# Designing a minibinder for an OmpR/PhoB-type domain

The target is an OmpR/PhoB-type domain-containing protein from Actinomycetota.

Target sequence: MPERAVRLAGTRYRMEVRGQAVVLNDELIPVPPGPIAVLRVLARNPGRVLSCAEIRRAAPNWSAVDDHAIEMAVSRLRRTLQDGNLVQTVMRRGYRLAA

Starting binder: SSDIVRMYKTIADEIFDLAAEVRKHKVSEKTIKRFIKMIKEFLEKIKEALKHGKKHHLSEKEKRELEAIASKLQKAIKKLEKKLKKLERNQ

Structure prediction before any mutation:
Amino acid sequence: MPERAVRLAGTRYRMEVRGQAVVLNDELIPVPPGPIAVLRVLARNPGRVLSCAEIRRAAPNWSAVDDHAIEMAVSRLRRTLQDGNLVQTVMRRGYRLAA
Amino acid sequence: SSDIVRMYKTIADEIFDLAAEVRKHKVSEKTIKRFIKMIKEFLEKIKEALKHGKKHHLSEKEKRELEAIASKLQKAIKKLEKKLKKLERNQ
């Protein structure tokens, strides 16, 4: 079975994570395995800041080998989503998905 | 070795489900191009695993499974490329 879709709703956007894609404001966007794994972790608790270590512990083994791999996945995720405000860096703490 | 093969099988299944959805529905040229790029990148990771099978401790059965996945991914790319060309012609 593919991973079930994760659906999020907020005041600024709607996002549903579906396997190797997201539906963002009704647009289907394919997302590579590494970046999608990070997004799934952040989407569990929108607004919550997770450190690289927390992301590594929660992510599948695909993309979370070290902090650099997490940083690269986040960079790729931002480019893939074409929105710099959805996945936010909180300086010296980590990353979050905007609520 | 079995961990990486299970992971790649899961990812491949999700890709095949998405490919079926994209083929059946009206989807933008931009989305199809992004999907093709993603599949090609994943295919390269499978090819690397096959080249370095000793590093991943792949059995002969596991190698055949990855080869089958690679073949299916190549077919999926070709189908998506056909759909993309049809959309480009209809401008």

All structures here, and all verdicts on whether binding rises, falls or holds, are computed rather than measured.

## 1. L18W

Problem: The starting binder is our template. Its L18, on helix 1, rests against target A21, L28 and P30. What does the substitution L18W do?

Solution: It brings a large predicted loss, so the template stays. No reliable binding mode emerges, suggesting that tryptophan is too bulky here.

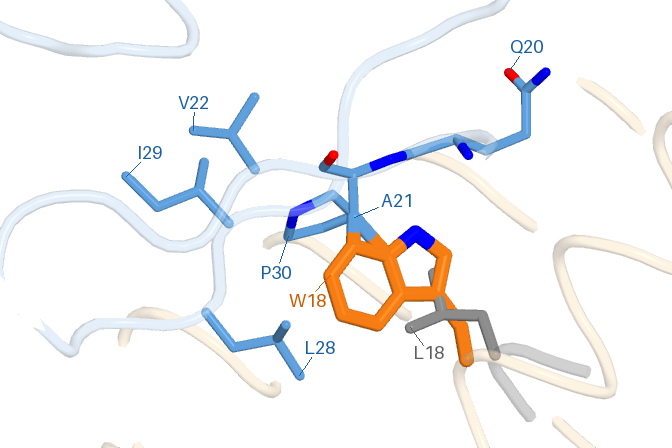
L18W near target A21, L28 and P30, with the old side chain gray, the new one orange and target residues blue. These views use one predicted model apiece and draw its polar contacts as dashes; the text goes by what most predictions agree on, which may be fewer bonds.

## 2. E14Y, V22W, K37R

Problem: On helix 1, E14 touches target G19, hydrogen-bonds to Q20 and pairs with R40, while V22 grazes target L28. Helix 2's K37 has no steady partner. How do E14Y, V22W and K37R fare?

Solution: The design is predicted to be very harmful and is dropped. Its placement is uncertain, perhaps because it loses a salt bridge while adding two large rings.

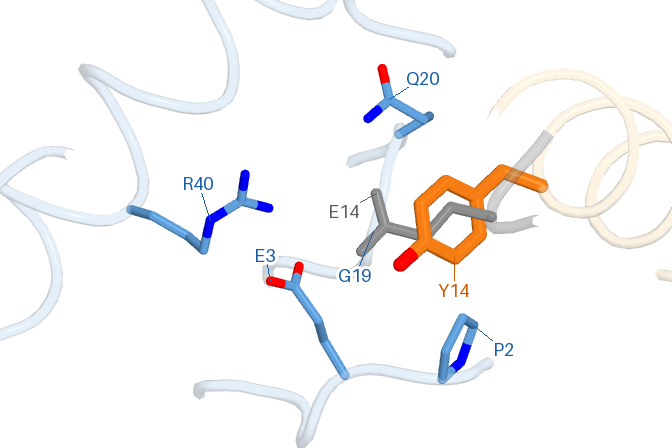
E14Y beside target G19, Q20 and R40.

## 3. Y8I, F35P, K45I

Problem: Binder Y8 (helix 1) and K45 (helix 2) lean on target W62, and F35 (helix 2) on target P30. What follows from Y8I, F35P and K45I?

Solution: A large predicted loss leaves the template unchanged. No convincing complex forms. Proline may disrupt helix 2, though weaker packing around target W62 could also contribute.

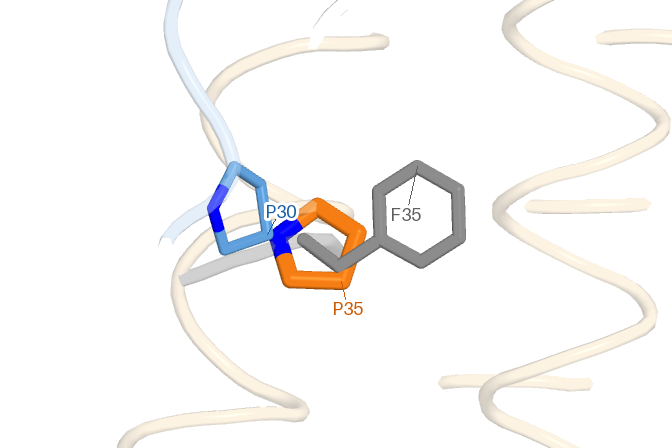
F35P beside target P30.

## 4. V22Q, E41D

Problem: Binder V22 grazes target L28, and helix 2's E41 forms a salt bridge with target R76. What about V22Q with E41D?

Solution: The pair is predicted to be deleterious and is not kept. Q22 still grazes target L28, but D41 loses the bridge, probably because aspartate is shorter. The binder shifts, its H25 meeting target V23 and its M38 leaving target V31.

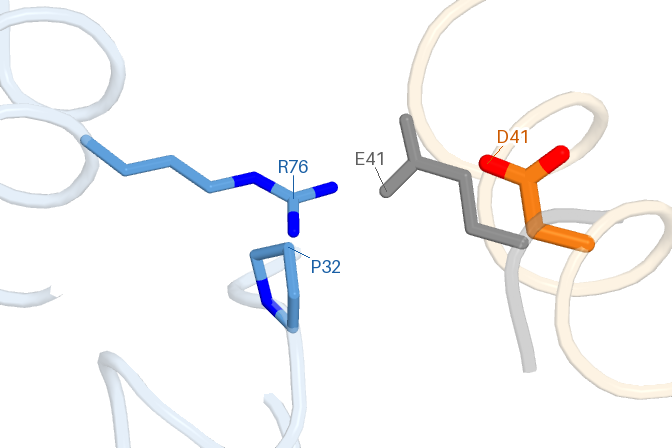
E41D near target P32 and R76.

## 5. I11L, L18T

Problem: Helix 1's I11 sits against target P33 and W62, and L18 against target A21, L28 and P30. How do I11L and L18T affect binding?

Solution: They are predicted to be strongly harmful, and the template stands. The binder finds no dependable position; small, polar threonine may cover the nonpolar patch poorly.

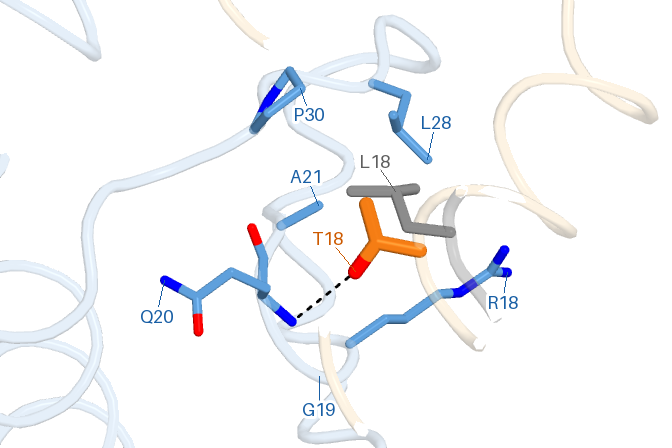
L18T near target A21, L28 and P30.

## 6. M7Y, E14D

Problem: On helix 1, M7 touches target W62, and E14 engages target G19, Q20 and R40. What do M7Y and E14D bring?

Solution: A predicted gain makes this the new template. Y7 lies against target N61, while D14 keeps target G19 and Q20 and pairs with R4 instead of R40. Binder I15 reaches target Q20, and T31 loses its hydrogen bond to the target L28 backbone. The new charge pairing may help, but neither substitution is tested alone.

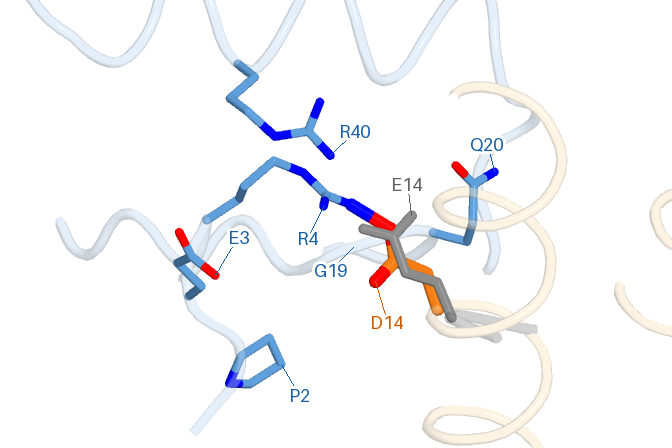
E14D among target R4, G19, Q20 and R40.

## 7. L50I, S71K

Problem: Neither L50 (helix 2) nor S71 (helix 3) steadily touches the target. What do L50I and S71K do?

Solution: They are predicted to be neutral and are not adopted. Both new residues also lack steady partners, which likely explains it.

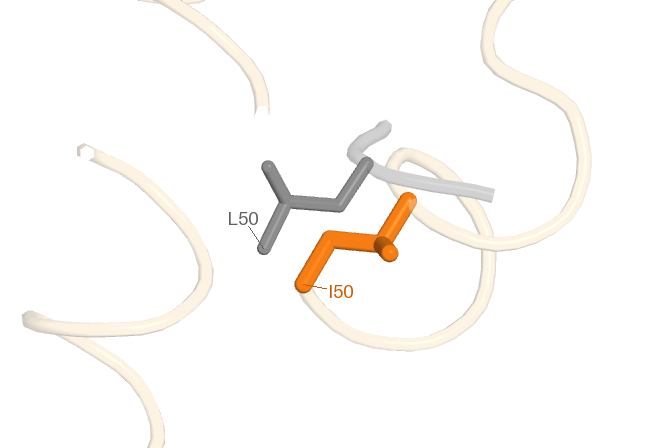
L50I, with no target residue near enough to draw.

## 8. T31W, M38T

Problem: On helix 2, T31 contacts target P30, and M38 spans target P30, V31 and P32. How do T31W and M38T fare?

Solution: The predicted loss is large, so both are discarded. No trustworthy arrangement appears; tryptophan may crowd target P30, or branched threonine may suit the helix poorly.

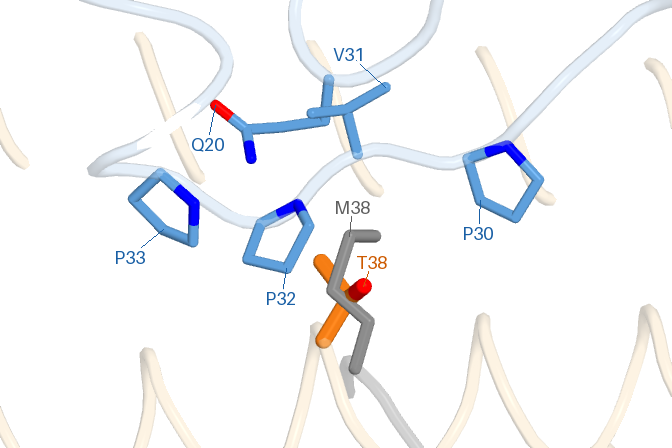
M38T near target P30, V31 and P32.

## 9. D14A, E21N, E41D

Problem: Binder D14, E21 (helix 1) and E41 pair with target R4, R18 and R76, respectively. What happens with D14A, E21N and E41D?

Solution: This design is predicted to be highly deleterious and is set aside. It docks unreliably, plausibly because two acids vanish and the third shortens.

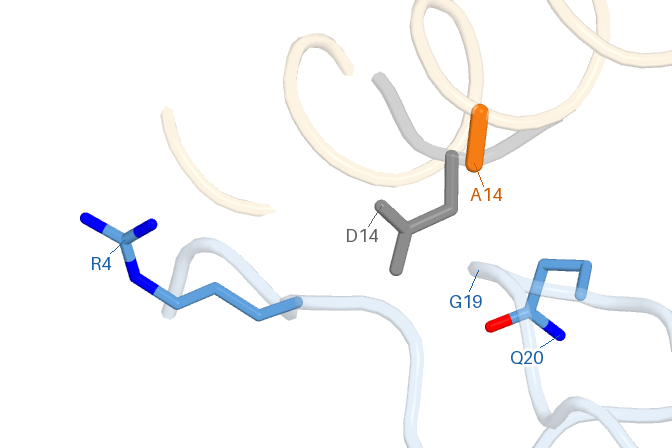
D14A beside target R4, G19 and Q20.

## 10. M38N

Problem: Binder M38 lies across target P30, V31 and P32. What does M38N do alone?

Solution: It is predicted to be beneficial and joins the template. N38 keeps only target P32. Binder L18 gains target Q20, and R34 trades a hydrogen bond to the target T80 backbone for contact with P30. Asparagine may let its neighbours settle, though the contacts give no clear explanation.

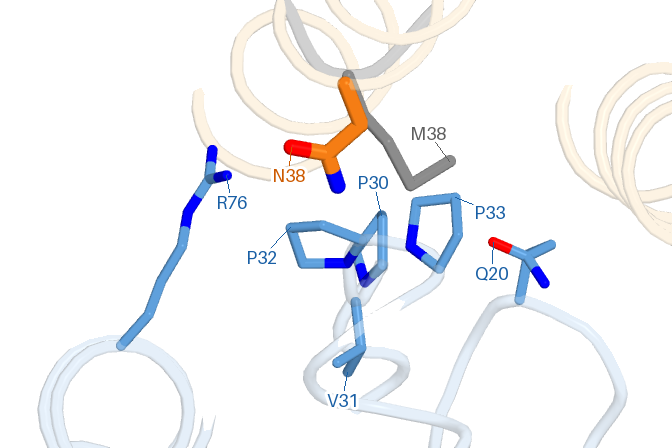
M38N near target P30, V31 and P32.

## 11. K37R, E41F

Problem: Binder K37 sits near the like-charged target R76, with which binder E41 pairs. How do K37R and E41F compare?

Solution: They give a predicted loss, and the template holds. R37 has no steady partner and F41 only brushes target R76, so the missing salt bridge is the likely cost.

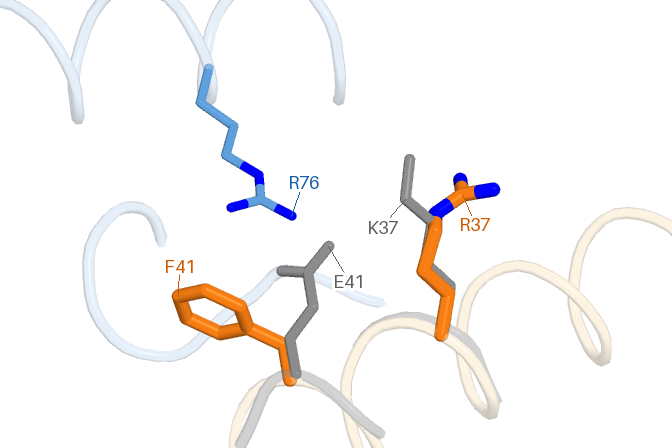
E41F and K37R with target R76.

## 12. D3E, I4F, N38W

Problem: Helix 1's D3 and I4 graze target N61, while N38 touches target P32. What comes of D3E, I4F and N38W?

Solution: A large predicted loss rules them out. E3 still grazes target N61, F4 loses contact, and W38 spreads over target Q20 and P30 through P33. Binder Y7, I15 and K30 lose target P60, Q20 and Q82, respectively, so the added bulk may displace other contacts.

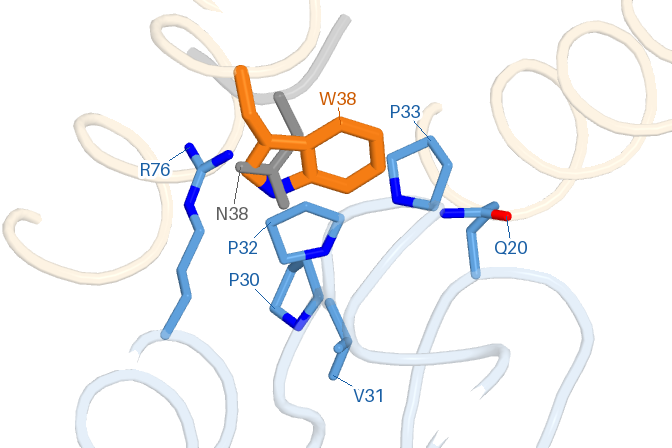
N38W near target Q20 and P30 through P33.

## 13. D14T, E41D

Problem: Binder D14 bridges to target R4 and touches G19 and Q20; E41 bridges to target R76. What do D14T and E41D do?

Solution: They are predicted to be very harmful and are left out. No well-defined complex results, possibly because both salt bridges suffer at once.

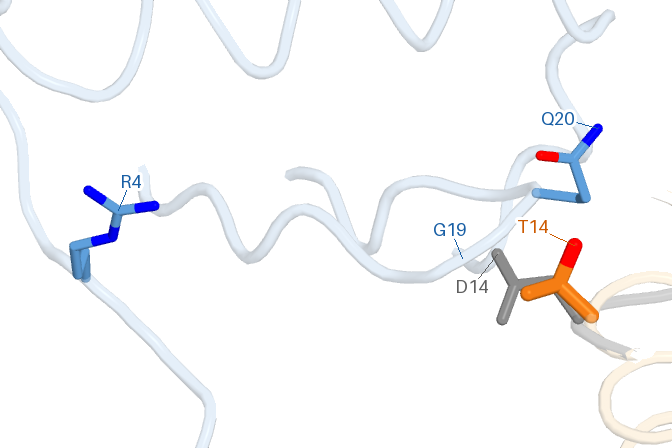
D14T beside target R4, G19 and Q20.

## 14. K30V, N38L, E41Y

Problem: On helix 2, K30 hydrogen-bonds to target Q82, N38 touches target P32, and E41 pairs with target R76. What about K30V, N38L and E41Y?

Solution: The template stays, as the predicted loss is large. V30 has no steady partner, and L38 and Y41 merely skim the target. The binder shifts: its H25 and F42 gain target L28 and P33, while its Y7 and I11 lose contacts. Removing polar anchors may let it slide.

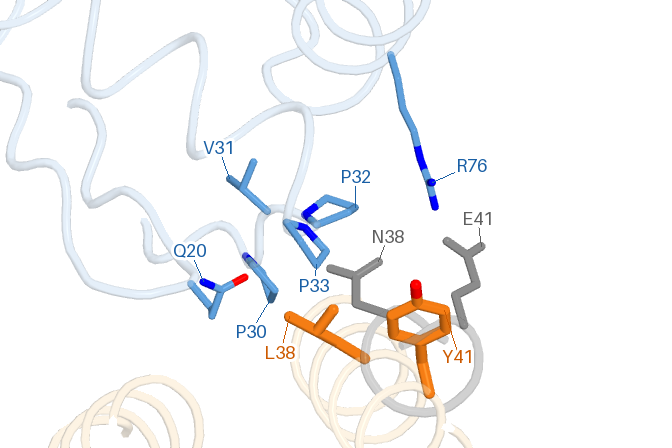
N38L and E41Y near target P32, P33 and R76.

## 15. I15F, R34T, F35T

Problem: Helix 1's I15 touches target Q20, while helix 2's R34 and F35 rest on target P30. How do I15F, R34T and F35T fare?

Solution: Together they are predicted to be helpful and enter the template. F15 spans target Q20 and P33, T34 keeps target P30, and T35 only brushes it. Binder E21 gains target L28, while K30 loses its bond to target Q82. A ring may fit better at 15 than at 35, but the credit cannot be divided.

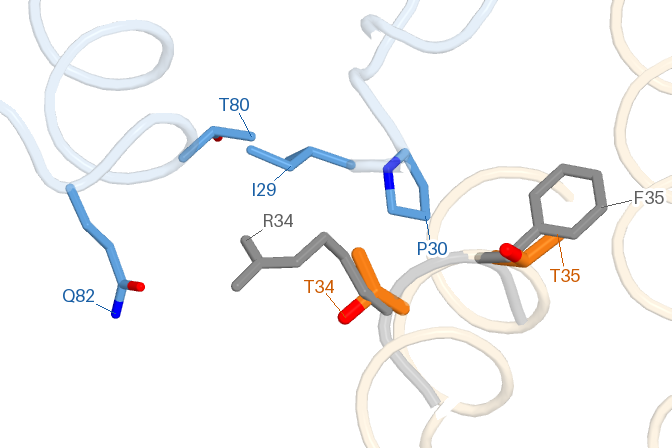
R34T and F35T near target P30, T80 and Q82.

## 16. L18I

Problem: Binder L18 now contacts target Q20, A21 and L28. What does L18I do?

Solution: It is predicted to be strongly deleterious, so leucine stays. I18 retains only target A21. The two are the same size, so shape probably matters: isoleucine branches nearer the backbone.

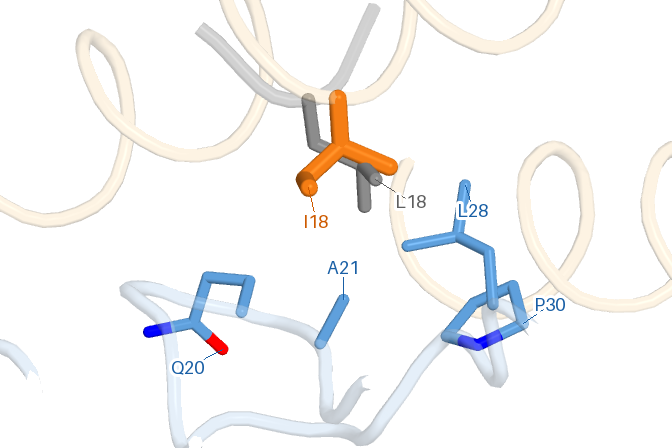
L18I among target Q20, A21, L28 and P30.

## 17. D14N, E21K, T35A

Problem: Binder D14 and E21 pair with target R4 and R18, and T35 brushes target P30. What follows from D14N, E21K and T35A?

Solution: The result is a predicted loss, and none is kept. N14 hydrogen-bonds to target E3 instead of pairing with R4, K21 faces the like-charged target R18, and A35 settles on target P30. Binder K30 regains target Q82, but Y7 and L18 lose target W62 and A21. The lost charge pairs likely outweigh the new contacts.

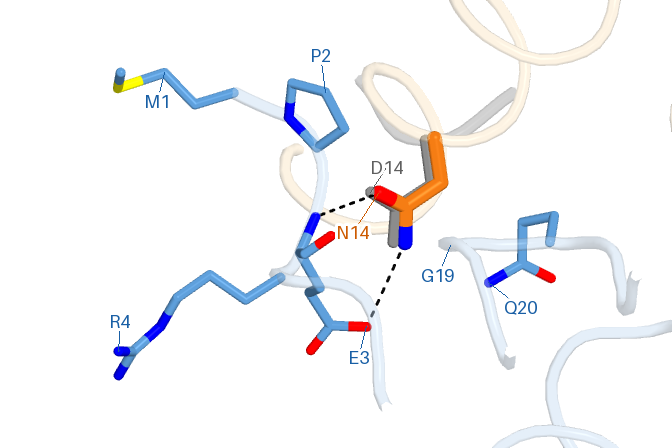
D14N near target E3, R4, G19 and Q20.

## What this target wants

Design 15 is the best overall, a large predicted gain over the start with a confidently modelled interface. It carries M7Y, E14D, I15F, R34T, F35T and M38N.

Final binder: SSDIVRYYKTIADDFFDLAAEVRKHKVSEKTIKTTIKNIKEFLEKIKEALKHGKKHHLSEKEKRELEAIASKLQKAIKKLEKKLKKLERNQ

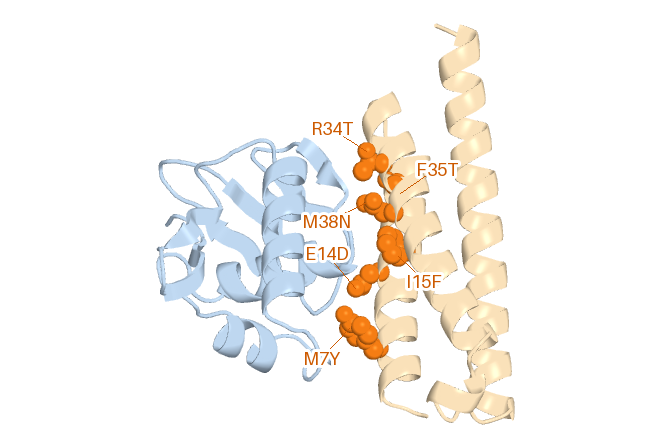
The final complex, with the target pale blue, the binder pale orange and side chains changed from the start as orange spheres.

The predictions favor acids facing the target's arginines: binder D14 for R4, E21 for R18 and E41 for R76, where glutamate's reach seems to matter. They also favor fitted packing along helix 1: leucine at 18 against target Q20, A21 and L28, I11 and F15 against target P33, and Y7 touching target N61 and hydrogen-bonding to W62. On helix 2, they favor the modest side chains T31, T34 and N38 over target P30 and P32.

They disfavor tryptophan or isoleucine at binder position 18. Less certainly, since these came in combinations, they disfavor removing the acids, placing tryptophan at 31 or 38, and putting proline in helix 2.